Reshaping a helical minibinder against a DksA C4-type domain protein

The starting design was an 82-residue minibinder with an acidic leading stretch and two helices joined by a short loop. Its helices lay along a long helix of the target, a DksA C4-type domain-containing protein from unclassified Halobacteriales. The structures and binding effects described here are model predictions, and experiments might show something different.

Target sequence: MADQTDTEEEQRTTEEEPEESTQEESLDEDIVVDIDSAADSETQLDQLQETVRNQNEEIDELQGLLMDLSTRVADDGGMGVCTDCHGAVVKTKGWFQPTTIECQRCGRVYHEY

Starting binder: GDGDDDDDDDDDEDIDDLIKKIFKQIMKTMKTAKALKKIASSSGNEFLKKKINKNYKKLLKLYVHSAKIKIRKIKKKMKKND

Folding the sequences together gives this model.
Amino acid sequence: MADQTDTEEEQRTTEEEPEESTQEESLDEDIVVDIDSAADSETQLDQLQETVRNQNEEIDELQGLLMDLSTRVADDGGMGVCTDCHGAVVKTKGWFQPTTIECQRCGRVYHEY
Amino acid sequence: GDGDDDDDDDDDEDIDDLIKKIFKQIMKTMKTAKALKKIASSSGNEFLKKKINKNYKKLLKLYVHSAKIKIRKIKKKMKKND
Repeated sequence: MADQTDTEEEQRTTEEEPEESTQEESLDEDIVVDIDSAADSETQLDQLQETVRNQNEEIDELQGLLMDLSTRVADDGGMGVCTDCHGAVVKTKGWFQPTTIECQRCGRVYHEY
Repeated sequence: GDGDDDDDDDDDEDIDDLIKKIFKQIMKTMKTAKALKKIASSSGNEFLKKKINKNYKKLLKLYVHSAKIKIRKIKKKMKKND
């Protein structure tokens, strides 16, 4: 009856759109795919720049989490990893100085008690 | 058992969970970065392509970093086991 004809006019075939949306992390891919054909060059660039900016923020957050993880591992008596030189990040107890968590290779201080 | 008390809530479980969570997120973000790289190839914007590639390289470093933390934590446990 009007199923295919009306769908052709709308061209919002739910199965196609849900397929893209139902693909996990489709939020990121949907944003990028939306740039593809419906917008002019300026709008496409703006959307792509925004997506890249969001990803850069996510990467910065992950870097911070890894730094926190290295600090917690060292606090627990283990050995973390320095973001600068990949050296050992360890808790160093001082007799007359504060205890620190620092990289043994480059000297970067991650925490001071 | 008379060794099962509240002291078994140690930090090792929290750290292990955090390692897994960070690693999983890094893998997810790498997948997204690869998709962005593919689409940016169509844009012709070299500055944006460089930024996307830089993000991907940063993610690879974070992946290695996470793996090294896990390895070093395992080594510590092995020495503690003497």

On the binder's first helix, Ile15, Leu18, Ile19, Ile22 and Ile26 covered the target's surface from Leu62 to Asp76, while Gln25 and Thr29 hydrogen-bonded to the target's Glu58. The second helix followed the target from Leu48 to Leu69, and its His65, Lys68, Ile69 and Arg72 met around Val81 on a target strand. Each mutant was built on the running best and compared with it.

When introduced into this binder, K28R+T32I+I39E had essentially no effect on predicted binding. Binder Thr32 had hydrogen-bonded to target Asp28, whereas isoleucine, which has no hydroxyl, leaned on target Ile31. The new Arg28 and Glu39 only grazed the target. A polar contact had been traded for a greasy one, and the starting design stayed in place.

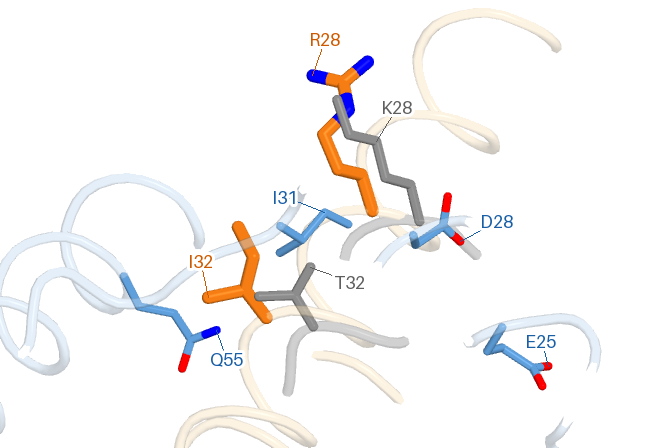
T32I and K28R near target Glu25, Asp28, Ile31 and Gln55, with old side chains in gray, new ones in orange and target residues in blue. Only one of the repeated predictions is pictured each time, with dashes for its possible hydrogen bonds; only those that persist from model to model count as bonds in the text.

The binder bearing R72Y was predicted to engage the target more tightly than the starting design did. Arginine had rested on target Met79 and Val81 and hydrogen-bonded to the backbone of Gly80 and His86. Tyrosine gave up those bonds and lay across Met79, Gly80 and Val81, while binder Lys68 took over the bond to the His86 backbone. A flat ring may suit this nonpolar patch better than a flexible, charged chain. This mutant became the running best.

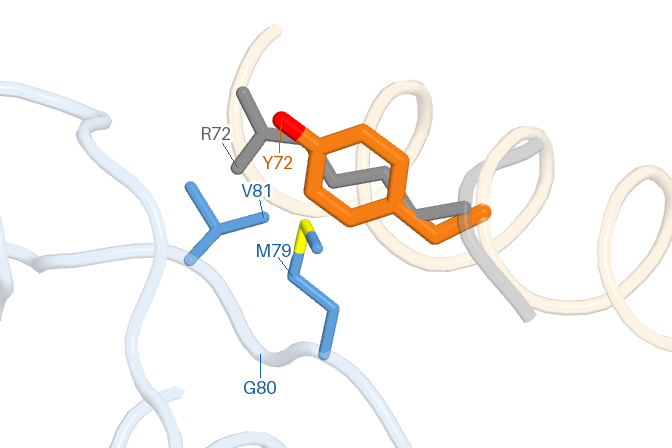
R72Y beside target Met79, Gly80 and Val81, with the old binder laid onto the new pose.

Once the binder took on H65Q, its predicted engagement with the target was enhanced. Glutamine kept histidine's contacts with target Leu66 and Val81, including the hydrogen bond to the Val81 backbone. It exchanged a bond to target Ser70 for one to Thr83 and also touched His86. A flexible, neutral amide can both donate and accept hydrogen bonds, which perhaps fitted this site better than a rigid ring. H65Q was carried forward.

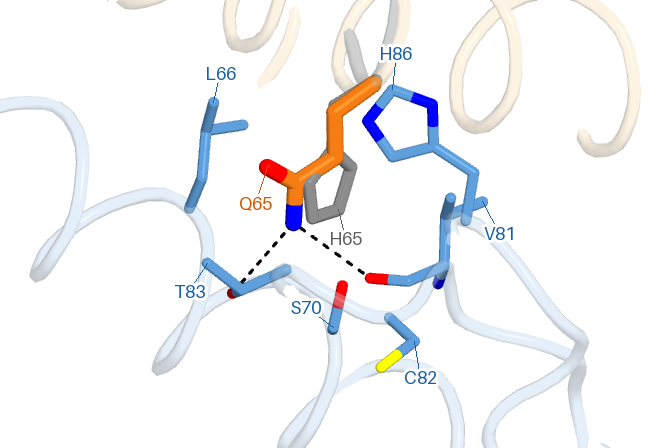
H65Q among target Leu66, Ser70, Val81, Cys82, Thr83 and His86.

Placed in the running best, Q25N+K58R+Y72I seemed inconsequential for predicted binding. The shorter binder Asn25 lost the hydrogen bond to target Glu58. Binder Arg58 kept lysine's salt bridge to target Asp60 and added bonds to Asn56 and Gln63, while binder Ile72 touched Met79 as tyrosine had. Gains and losses may have cancelled, or each may have been small. The set was not kept.

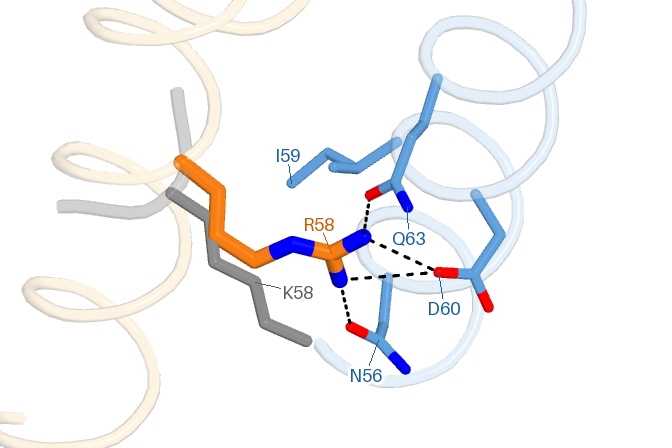
K58R with target Asn56, Ile59, Asp60 and Gln63.

With Q25W+Q65W+K70Y, the running best remained by far the better predicted binder. Binder Trp25 spread over target Glu58, Glu61, Leu62 and Leu65 but lost the bond to Glu58. Binder Trp65 kept the bond to the Val81 backbone and lost the one to Thr83, and its neighbors Lys61 and Val64 came away from target His86. Binder position 70 had no stable contact before or after. The bulky rings may have disturbed the fit, though no single mutation could be blamed.

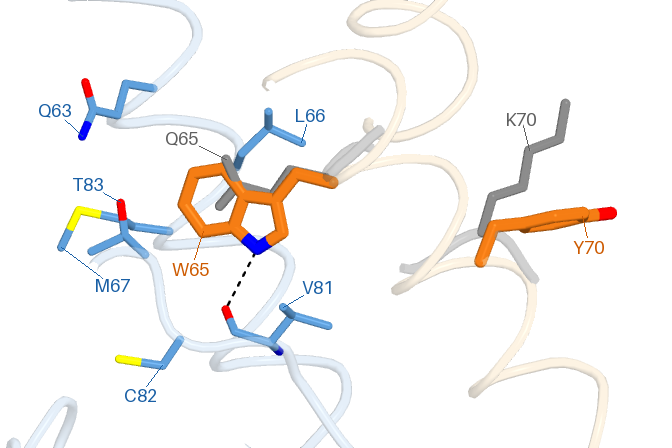
Q65W and K70Y, shown with target Gln63, Leu66, Met67, Val81, Cys82 and Thr83.

After the binder underwent I15V+I19M+Q65E, its complex was expected to form much less readily. Binder Val15 touched target Arg72 instead of Val73, and Met19 stayed on target Leu69. Binder Glu65 hydrogen-bonded to target His86 but gave up glutamine's bonds to Thr83 and the Val81 backbone. That was a plausible cost, although this mutant could not separate it from the other mutations.

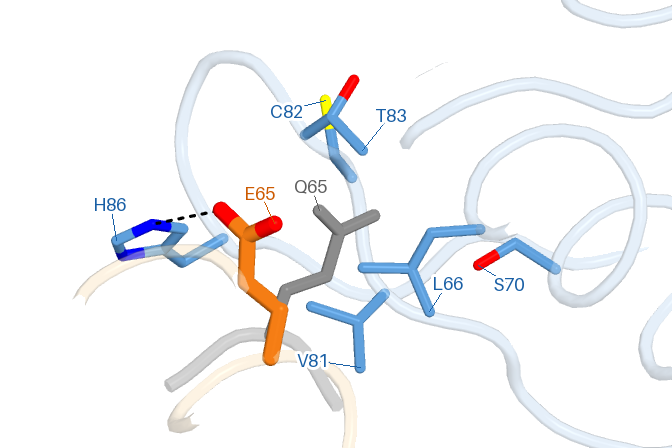
Q65E among target Leu66, Ser70, Val81, Cys82, Thr83 and His86.

Introducing K31A left predicted binding about where it was. Neither lysine nor alanine at this binder position held a lasting contact with the target, so there was presumably little to lose. The running best kept its lysine.

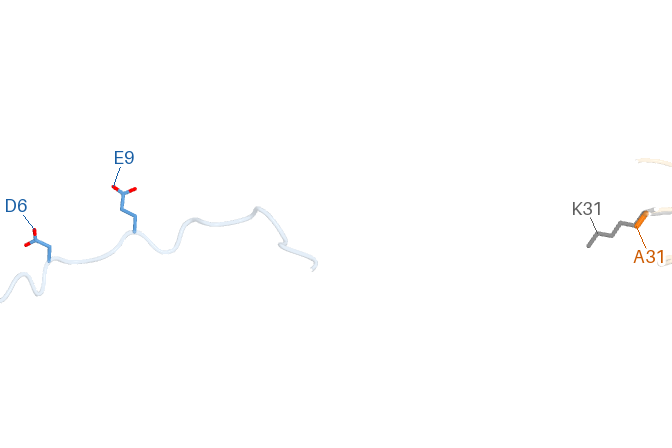
K31A, shown with target Asp6 and Glu9.

The mutant bearing I69V was predicted to engage the target far less tightly than the running best. Valine touched the same target residues as isoleucine, Leu69 and Val81, so the contacts alone did not explain the drop. Being one carbon smaller, it may have left the space between the target's helix and strand underfilled.

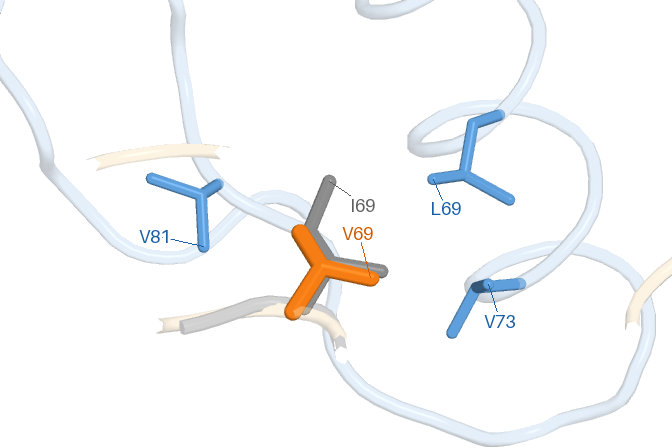
I69V beside target Leu69, Val73 and Val81.

When the binder took on L62H, its predicted engagement was severely impaired, and no reliable bound arrangement emerged. The binder's leucine had nestled against the target's Leu62, Gln63 and Leu66. A polar, rigid ring was probably a poor replacement in that largely oily spot.

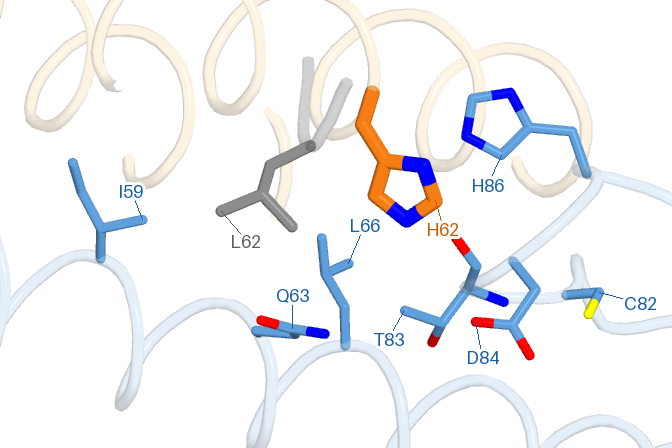
L62H laid onto the earlier pose, with target Ile59, Gln63, Leu66, Cys82, Thr83, Asp84 and His86.

In the running best, I22W+N45L+I69L appeared strongly unfavorable to predicted binding. Binder Ile22 had sat on target Leu65, Leu66 and Leu69. Tryptophan left Leu69 for Leu62, and the binder's own Leu62 lost touch with target Leu66. Binder Leu45 settled on target Leu45, while binder Leu69 gave up Val81 and reached Ser70 and Val73. Crowding by the tryptophan was one possible cause, but the three effects were entangled.

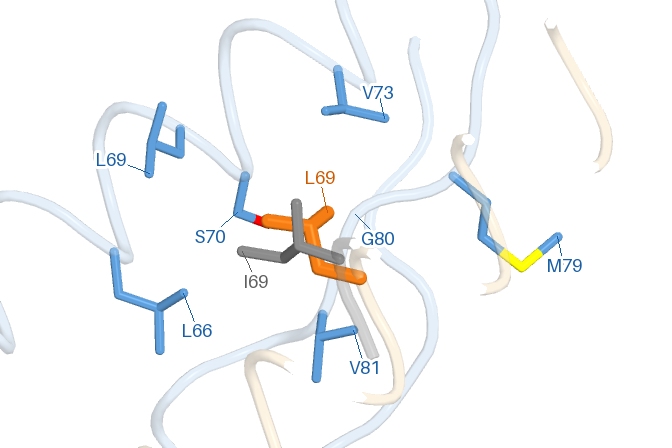
I69L with target Leu66, Leu69, Ser70, Val73, Met79, Gly80 and Val81.

Against I22F, the running best was predicted to be much the better binder. Like tryptophan, phenylalanine shifted from target Leu69 toward Leu62, and binder Leu62 again lost target Leu66. Binder Gln65 also moved its backbone bond from target Val81 to Cys82. With only one mutation present, the inference was firmer: an aromatic ring at position 22 seemed too bulky for these closely meshed helices.

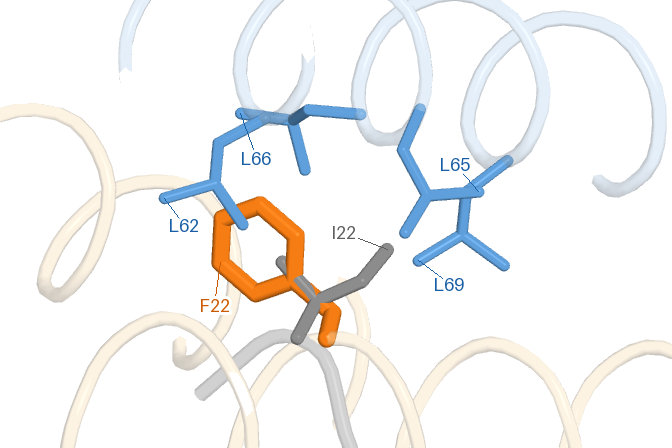
I22F against target Leu62, Leu65, Leu66 and Leu69.

With Q65E alone, the complex was expected to form far less readily. Glutamate again bonded to target His86 in place of Thr83 and the Val81 backbone, and binder Lys61 lost its backbone bond to His86. Glutamate is nearly glutamine's shape, but it cannot donate a hydrogen bond to a backbone carbonyl, and it brings negative charge to an already acidic target. This mutation could by itself have accounted for the result of I15V+I19M+Q65E.

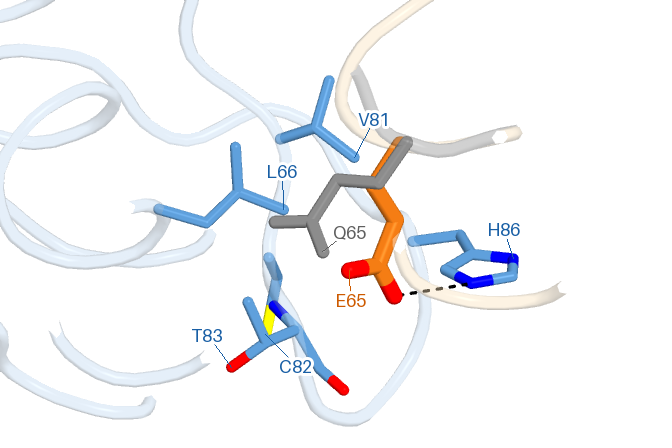
Q65E with target Leu66, Val81, Cys82, Thr83 and His86.

When introduced into the binder, T29S made no appreciable difference to predicted binding. Serine lost threonine's packing against target Gln55 and Glu58 but preserved the hydrogen bond to Glu58, and its backbone bonded to Gln55. The methyl group looked dispensable, though threonine stayed in the running best.

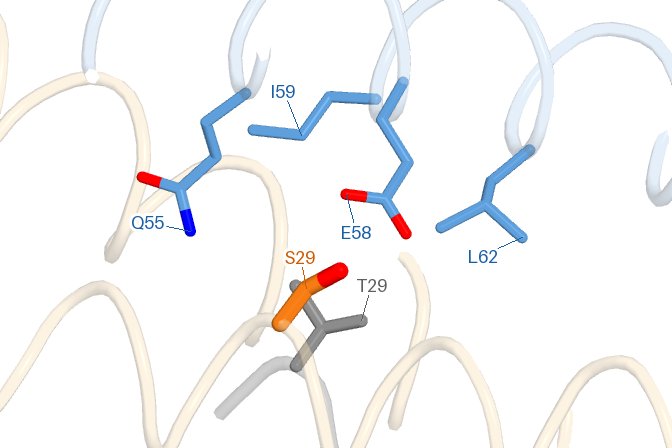
T29S near target Gln55, Glu58, Ile59 and Leu62.

The binder bearing S42K+K58R+I69L was predicted to engage the target more tightly than the running best, and it took over that role. Binder Lys42 brushed target Asp36, where serine had made no regular contact. Binder Arg58 held the salt bridge to Asp60 and added a bond to Gln63. Binder Leu69 kept isoleucine's contacts with target Leu69 and Val81 and extended to Ser70, Val73 and Gly80. The gain came even though binder Gln65 lost its bond to Thr83.

Fuller packing and extra positive charge may both have helped, but none of the three mutations was tested alone. K58R had earlier appeared in a neutral mutant and I69L in a much poorer one, which shows how little a combination reveals about any one member.

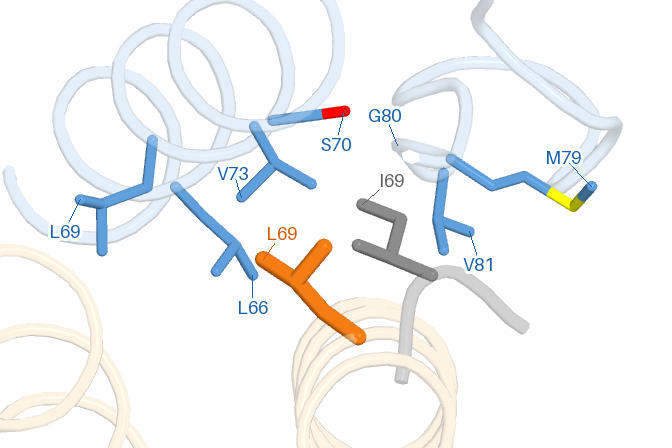
I69L amid target Leu66, Leu69, Ser70, Val73, Met79, Gly80 and Val81.

Taking on L18R sharply impaired the binder's predicted engagement, and the complex could no longer be modelled with confidence. Binder Leu18 had rested on target Leu69. Arginine probably put a charge where a nonpolar surface needed covering, a cost that the target's overall acidity did not offset.

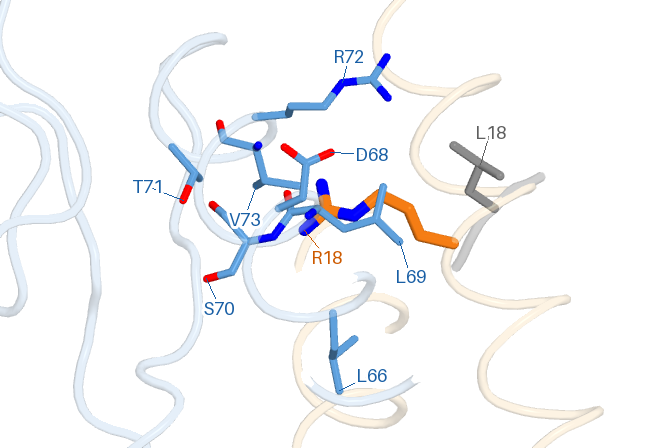
L18R laid onto the earlier pose, with target Leu66, Asp68, Leu69, Ser70, Thr71, Arg72 and Val73.

Placed in the running best, K68N seemed highly unfavorable to predicted binding. Binder Lys68 had laid its long chain on target Val81 and hydrogen-bonded to the His86 backbone. Asparagine, apparently too short for either job, only skimmed Val81. Binder Tyr72 also lost Val81, and Lys61 lost its bond to the target's Asp84 backbone, suggesting that the whole region had loosened.

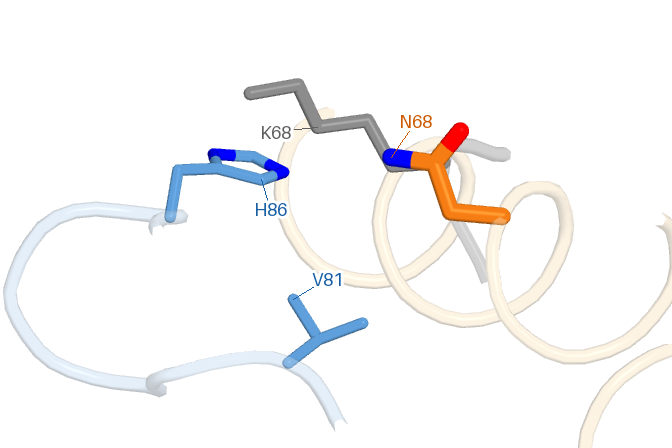
K68N beside target Val81 and His86.

With K28M, the running best was roughly matched as a predicted binder. Binder Lys28 had touched target Asp28, while methionine turned to Ile31. The binder also shifted on the target, with its Asp11 gaining a salt bridge to target Arg72 and its Ile22 losing target Leu65. The rearrangement brought no clear advantage and was not kept.

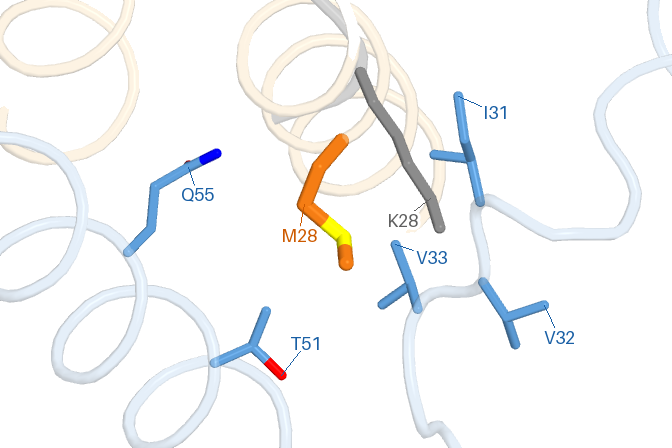
K28M with target Ile31, Val32, Val33, Thr51 and Gln55.

After L62I, the complex was expected to form much less readily. Isoleucine met the same target residues as leucine, namely Leu62, Gln63 and Leu66, so those contacts offered no explanation. Farther off, binder Gln25 lost its bond to target Glu58 and Thr29 lost its packing on Gln55. Isoleucine branches closer to the backbone, which may have nudged the helices out of their fit. Together with L62H, this suggested that the site was sensitive to shape as well as polarity.

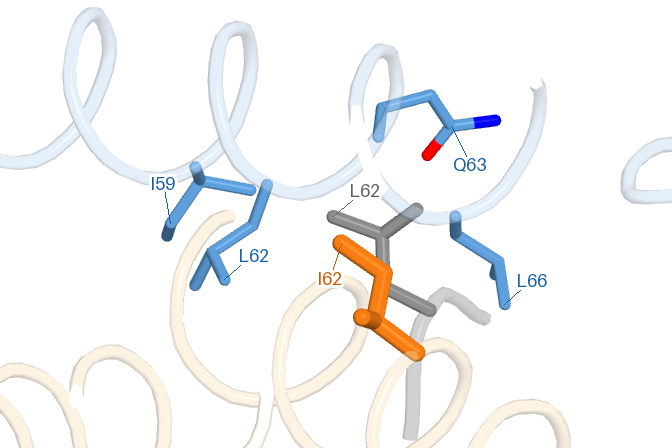
L62I against target Ile59, Leu62, Gln63 and Leu66.

The best design overall carried S42K+K58R+H65Q+I69L+R72Y. It was predicted to bind far better than the starting design, and its interface was modelled with confidence.

Final binder: GDGDDDDDDDDDEDIDDLIKKIFKQIMKTMKTAKALKKIASKSGNEFLKKKINKNYKRLLKLYVQSAKLKIYKIKKKMKKND

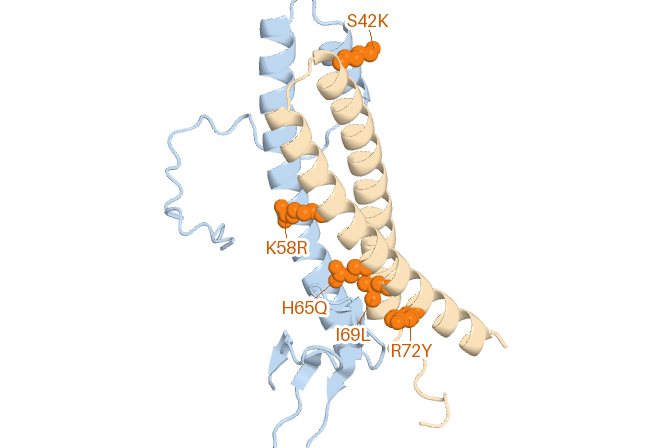
The final complex, with the target in pale blue, the binder in pale orange and the side chains that differ from the start as orange spheres.

The predictions favored a binder that covered the target's Leu62, Leu66 and Leu69 with well-fitted aliphatic side chains: leucine at binder positions 18 and 62, isoleucine at 22, and leucine or isoleucine at 69. Around the target's Val81 and His86, they favored a neutral glutamine at binder position 65, a long lysine at 68, and tyrosine over arginine at 72. Lysine at 42 and arginine at 58 suited nearby target aspartates, although their separate contributions were unresolved. Binder positions 28, 29 and 31 tolerated the changes tried.

The predictions argued against arginine at binder position 18, an aromatic ring at 22, histidine or isoleucine at 62, a negative charge at 65, and shorter side chains at 68 or 69. In this closely packed region, even a seemingly conservative swap could carry a large predicted cost.